An arginine in a surface loop of MED18, subunit 18 of the Arabidopsis thaliana Mediator complex, is the landmark of this site: both the heavy chain (HC) and the light chain (LC) of the starting antibody Fv reach it. All structures and binding effects here come from computation rather than experiment.

Target sequence: MSMECVVQGIIETQHVEALEILLQGLCGVQRERLRVHELCLRSGPNLGVVSSEVRLLCDLDQPEPTWTVKHVGGAMRGAGADQISVLVRNMIESKVSKNALRMFYALGYKLDHELLKVGFAFHFQRTAHISVSVSSVNKMPKVHAIDEAVPVTPGMQIVDVTAPATSENYSEVAAAVSSFCEFLAPLVHLSKPSISTGVVPTAAAAAASLMSDGGGTTL

Starting design: VH: QVQLVQSGAEVKKPGASVKVSCKASGYTFKSYAMNWMRQAPGQGLEWMGYINPMTGYPKYADKFQGRVTFTLDTSISTAYMELSRLRSDDTAVYYCARDDFVSDYFDYWGQGTLVTVSS VL: DVVMTQSPLSLPVTLGQPASISCRSSQSLVYHDGYTSLHWYLQKPGQSPQLLIYKVSNRDSGVPDRFSGSGSGTDFTLKISRVEAEDVGVYYCMQSTHVPYTFGQGTKLEIK

Numbering is sequential along each chain, and antibody residues are marked HC or LC. The target's arginine, R77, meets HC D104, LC Y31 and LC S37. HC CDR2 and CDR3 cover the surrounding stretch, while HC CDR2 also reaches target E168 and Y170.

## Round 1: HC M54

Problem: HC M54, in CDR2, rests against target E168 and Y170. What does M to K at position 54 do?

Solution: It is predicted to weaken binding, so the starting design remains the current lead. No reliable pose emerges to explain why, but a nearby glutamate is evidently not enough to favor lysine.

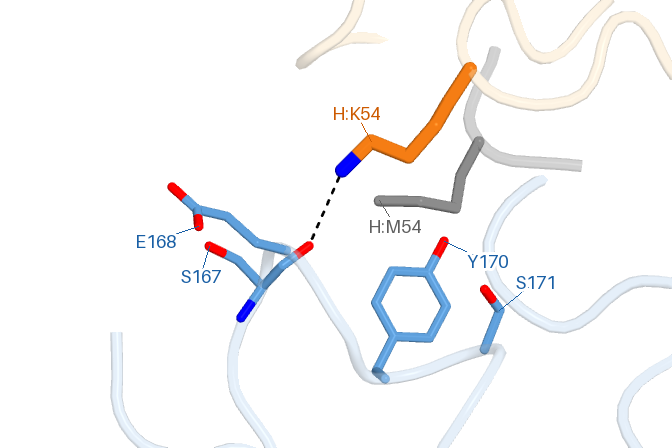
HC M to K at position 54 beside target E168 and Y170, with the old side chain gray, the new one orange and target residues blue. The close-ups each come from a single predicted structure, whose polar contacts are dashed; only those that persist from model to model count as bonds in the text.

## Round 2: HC A33

Problem: HC A33, in CDR1, only grazes target A79. How does A to M at position 33 fare?

Solution: The result is a large predicted loss, and alanine stays. The complex cannot be modelled with confidence; one possibility is that methionine lacks room beside the target loop.

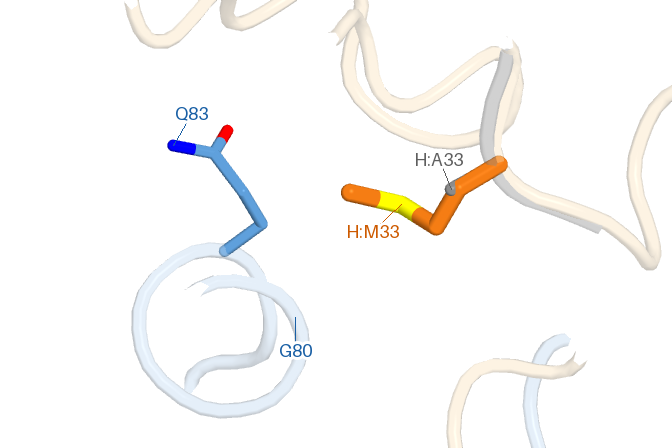
HC A to M at position 33 near target G80 and Q83, with the old binder overlaid on the new pose.

## Round 3: HC M54

Problem: With HC M54 still lying against target E168 and Y170, what follows from M to V at position 54?

Solution: Valine is predicted to weaken binding greatly and is not kept. Its short, branched side chain may fall short of the surface methionine covers, though the pose is too uncertain to tell.

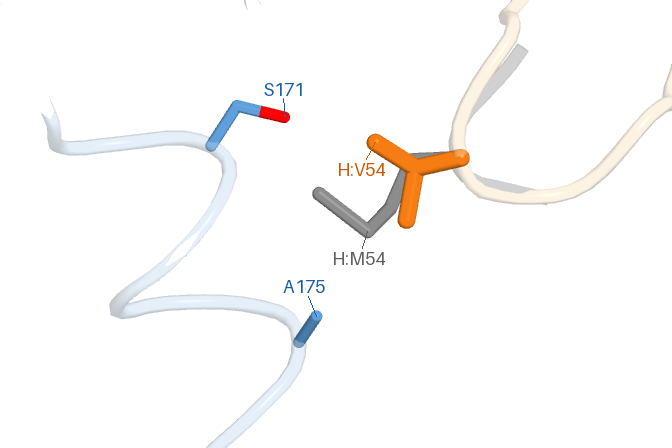
HC M to V at position 54 near target S171 and A175, with the old binder overlaid on the new pose.

## Round 4: HC M54

Problem: The same HC methionine touches target E168 and Y170. What comes of M to Q at position 54?

Solution: A large predicted gain makes this the current lead. HC Q54 hydrogen-bonds to the backbone of target S167, Y170 and S171 and to the S171 side chain, while fitting against E168 through S171. Glutamine has roughly methionine's reach, but its amide both donates and accepts hydrogen bonds, which probably suits the exposed backbone where this loop enters a helix.

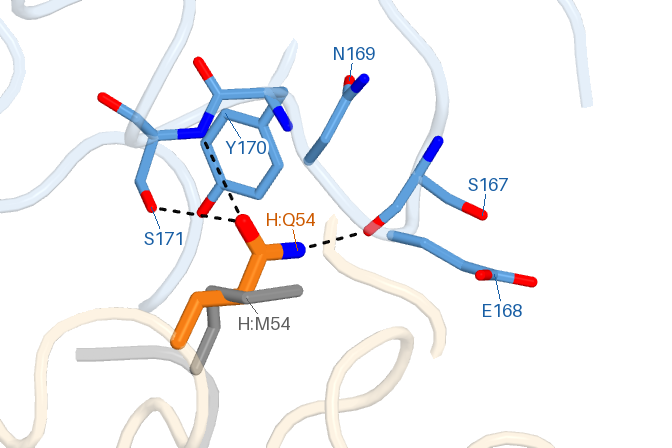
HC M to Q at position 54 with target S167 through S171.

## Round 5: HC S31

Problem: HC S31, in CDR1, touches target S167 and hydrogen-bonds to its backbone and side chain. What is the effect of S to N at position 31?

Solution: There is a slight predicted loss, so serine stays. Asparagine touches target S167 and E168 and bonds to the E168 backbone, as does HC K30. However, the salt bridges from HC K59 to target D82 and from HC D104 to target R77 disappear, which may outweigh the additions.

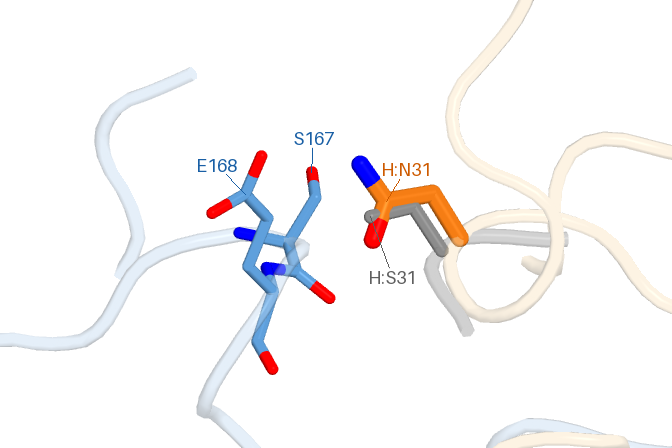
HC S to N at position 31 with target S167 and E168.

## Round 6: LC H32

Problem: LC H32, in CDR1, brushes target I195, S196 and T197. What happens with H to Y at position 32?

Solution: Predicted binding is essentially unchanged, and the current lead stands. Tyrosine and LC D33 both settle against target I195, but contacts lost elsewhere, including LC Y35 with target V50, may cancel any benefit.

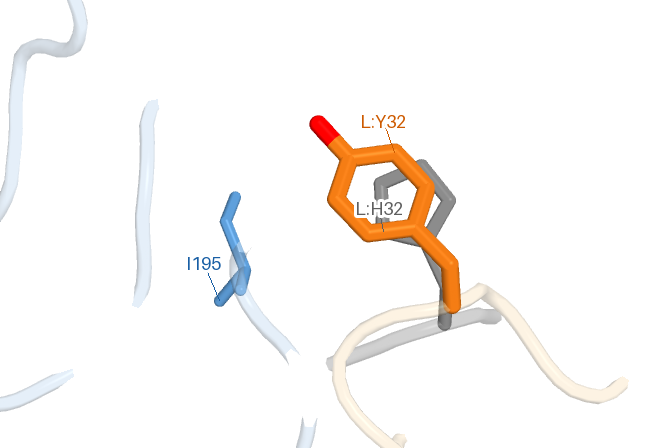
LC H to Y at position 32 with target I195.

## Round 7: LC H32

Problem: LC H32 makes only glancing contact with target I195 through T197. How does H to Q at position 32 compare?

Solution: This substitution is predicted to strengthen binding and joins the current lead. Glutamine lies against target I195 with no contacts lost elsewhere. Tyrosine also reaches I195, so the advantage may lie in a flexible side chain that fits without disturbing its neighbors.

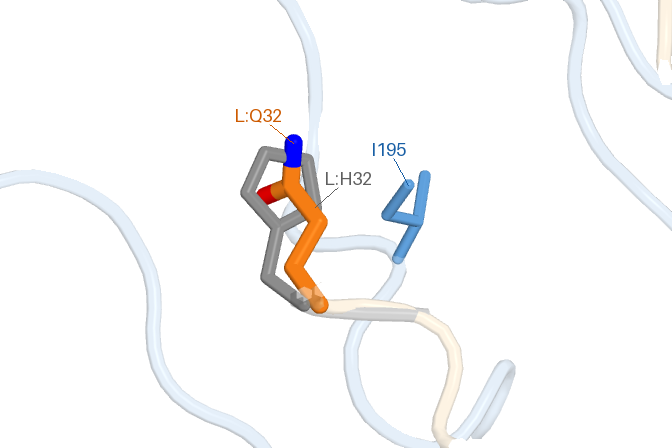
LC H to Q at position 32 with target I195.

## Round 8: HC Q54

Problem: HC Q54 hydrogen-bonds to target S167, Y170 and S171. What does Q to F at position 54 bring?

Solution: It brings a large predicted loss, and glutamine is retained. There is no trustworthy pose, but a phenyl ring cannot replace the amide's hydrogen bonds and may be too bulky here.

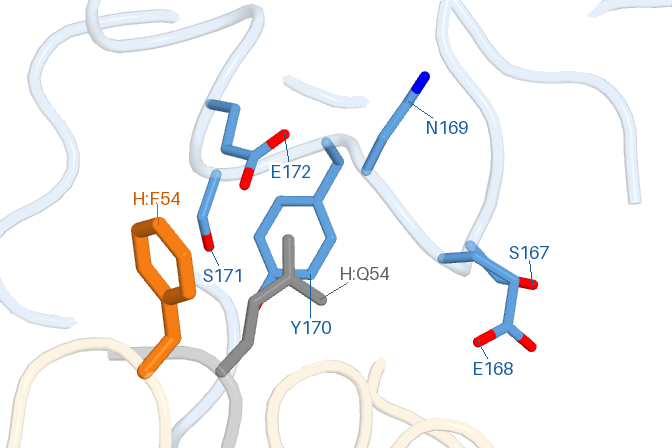
HC Q to F at position 54 with target S167 through E172.

## Round 9: LC S37

Problem: LC S37, in CDR1, forms a hydrogen bond with target R77. What results from S to Y at position 37?

Solution: The prediction hardly moves, so serine remains. Tyrosine lies against target R77, and the backbone of LC T97 gains a hydrogen bond to that arginine. These contacts seem only to compensate for the serine's bond.

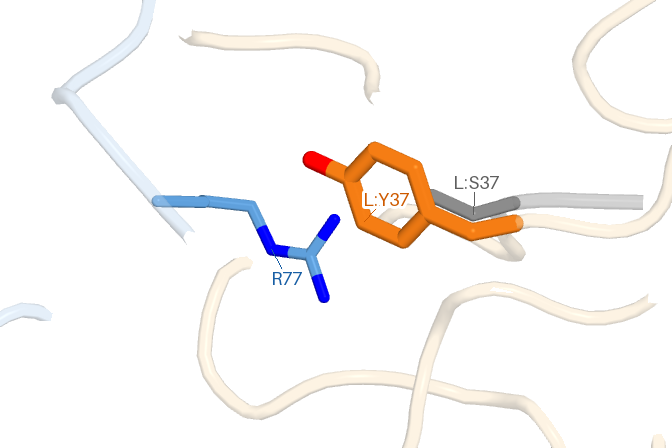
LC S to Y at position 37 with target R77.

## Round 10: LC S37

Problem: Starting again from the hydrogen bond between LC S37 and target R77, what does S to D at position 37 change?

Solution: Predicted binding stays about level, and the substitution is not carried forward. Aspartate forms a salt bridge with target R77, while contacts with target E168, A75 and V50 drop away. Since HC D104 already pairs with the arginine, a second negative charge may add little.

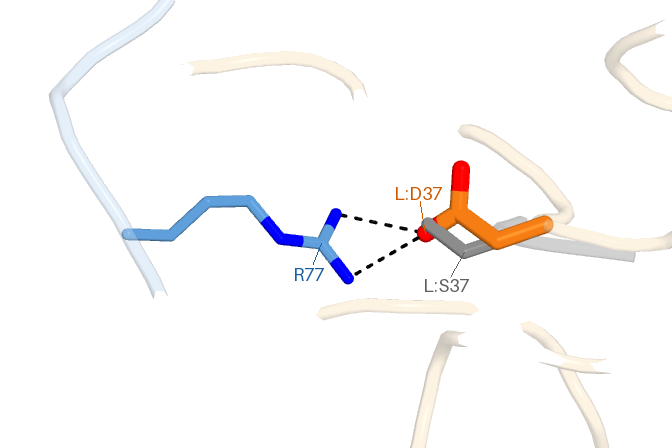
LC S to D at position 37 with target R77.

## Round 11: LC S37

Problem: LC S37 still offers target R77 a hydrogen bond. How does S to F at position 37 turn out?

Solution: A slight predicted gain puts phenylalanine in the current lead. Its ring rests against target R77, and the LC T97 backbone again bonds to the arginine. Aromatic faces generally suit arginine's flat, charged end, but tyrosine makes the same contacts, so these do not explain phenylalanine's small edge.

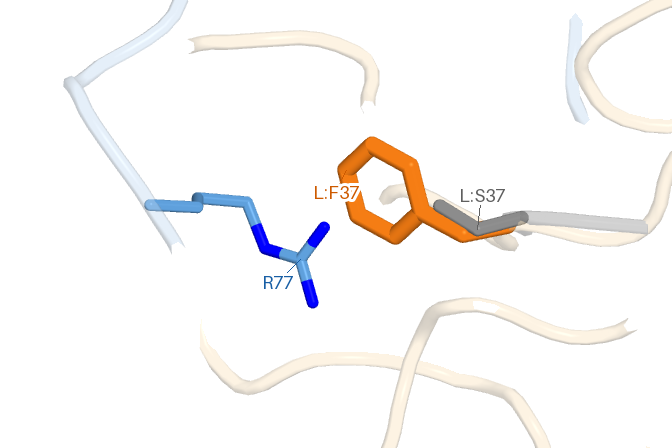
LC S to F at position 37 with target R77.

## Round 12: LC F37

Problem: LC F37 sits against target R77. What is the outcome of F to W at position 37?

Solution: Tryptophan is predicted to weaken binding, leaving phenylalanine in place. It still contacts target R77, and LC Y35 gains a hydrogen bond to target S51, but HC contacts with target E168, D82 and A79 are lost. The larger ring may shift how the whole antibody sits.

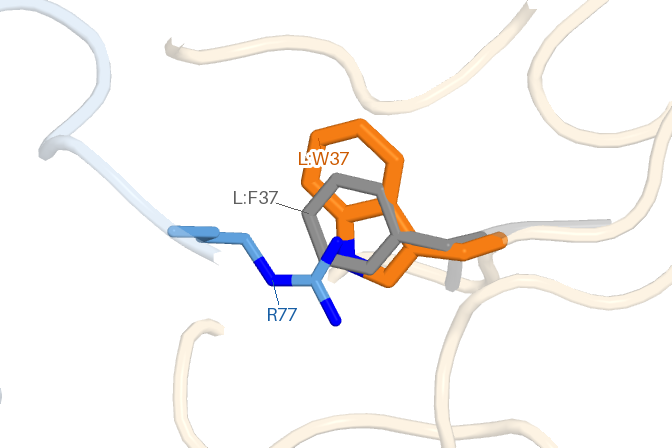
LC F to W at position 37 with target R77.

## Round 13: HC Q54

Problem: In the current lead, HC Q54 bonds to the backbone of target S167, E168, Y170 and S171, and to the S171 side chain. Where does Q to S at position 54 leave the design?

Solution: The outcome is a predicted loss, so glutamine stays. Serine keeps the bond to the target S171 side chain but appears too short to reach the backbone groups. HC T28 and HC Y57 also lose contacts.

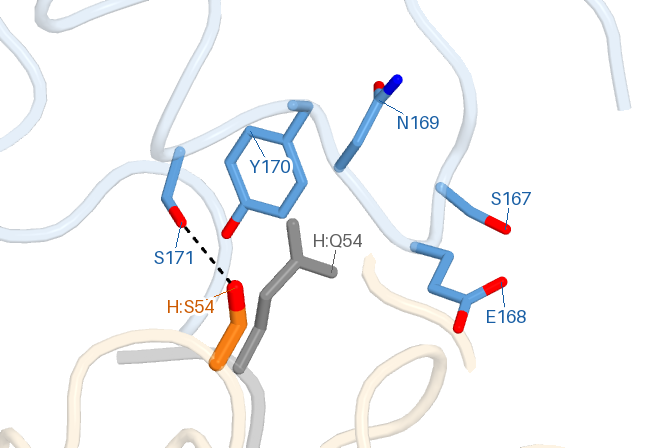
HC Q to S at position 54 with target S167 through S171.

## Round 14: HC Y50

Problem: HC Y50, in CDR2, covers target G78, A79 and D82, hydrogen-bonding to D82 and the A79 backbone. What does Y to H at position 50 do?

Solution: It is predicted to weaken binding slightly, and tyrosine is kept. Histidine still touches target G78 and A79 but makes neither hydrogen bond, probably because it is shorter. HC Y57 loses its bond to target Q83, though HC T55 gains one, which may soften the loss.

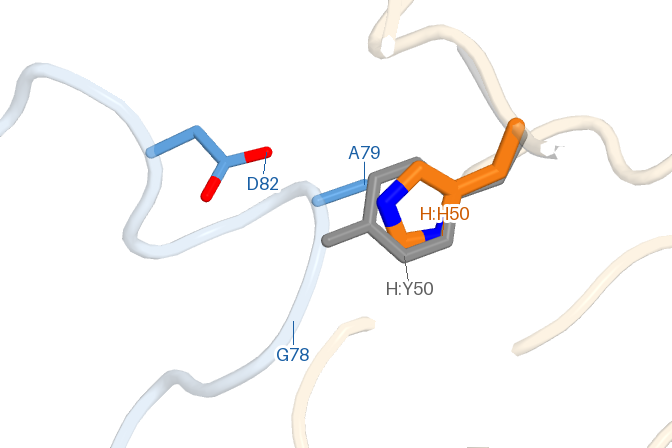
HC Y to H at position 50 with target G78, A79 and D82.

## What the predictions favor

The best design overall carries M to Q at HC position 54, H to Q at LC position 32 and S to F at LC position 37. It shows a large predicted gain over the start, with a confidently modelled interface.

Final design: VH: QVQLVQSGAEVKKPGASVKVSCKASGYTFKSYAMNWMRQAPGQGLEWMGYINPQTGYPKYADKFQGRVTFTLDTSISTAYMELSRLRSDDTAVYYCARDDFVSDYFDYWGQGTLVTVSS VL: DVVMTQSPLSLPVTLGQPASISCRSSQSLVYQDGYTFLHWYLQKPGQSPQLLIYKVSNRDSGVPDRFSGSGSGTDFTLKISRVEAEDVGVYYCMQSTHVPYTFGQGTKLEIK

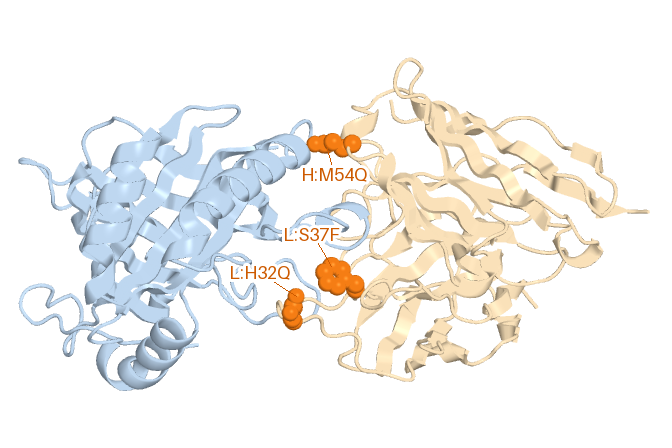
The final complex, with the target pale blue, the antibody pale orange and side chains that differ from the start as orange spheres.

Above all, the predictions favor glutamine at HC position 54, a neutral side chain with the reach and hydrogen-bonding groups to engage the target backbone from S167 to S171. Lysine, valine and phenylalanine fare poorly there, and serine is no full replacement. Glutamine is also preferred at LC position 32, beside target I195.

Around target R77, the favored arrangement combines a negative charge at HC D104, aromatic rings at LC Y31 and LC F37, and backbone hydrogen bonds from LC CDR3. The preference for phenylalanine at LC position 37 is slight; aspartate adds nothing evident, and tryptophan is best avoided.

Along target G74 to Q83, the predictions favor a small residue at HC position 33 and, narrowly, tyrosine at HC position 50. Hydrophobic HC F101 and HC V102 and the salt bridge from HC K59 to target D82 also support the modelled interface, though no round tests them. Substitutions that add a local contact while shedding established ones elsewhere bring no predicted gain.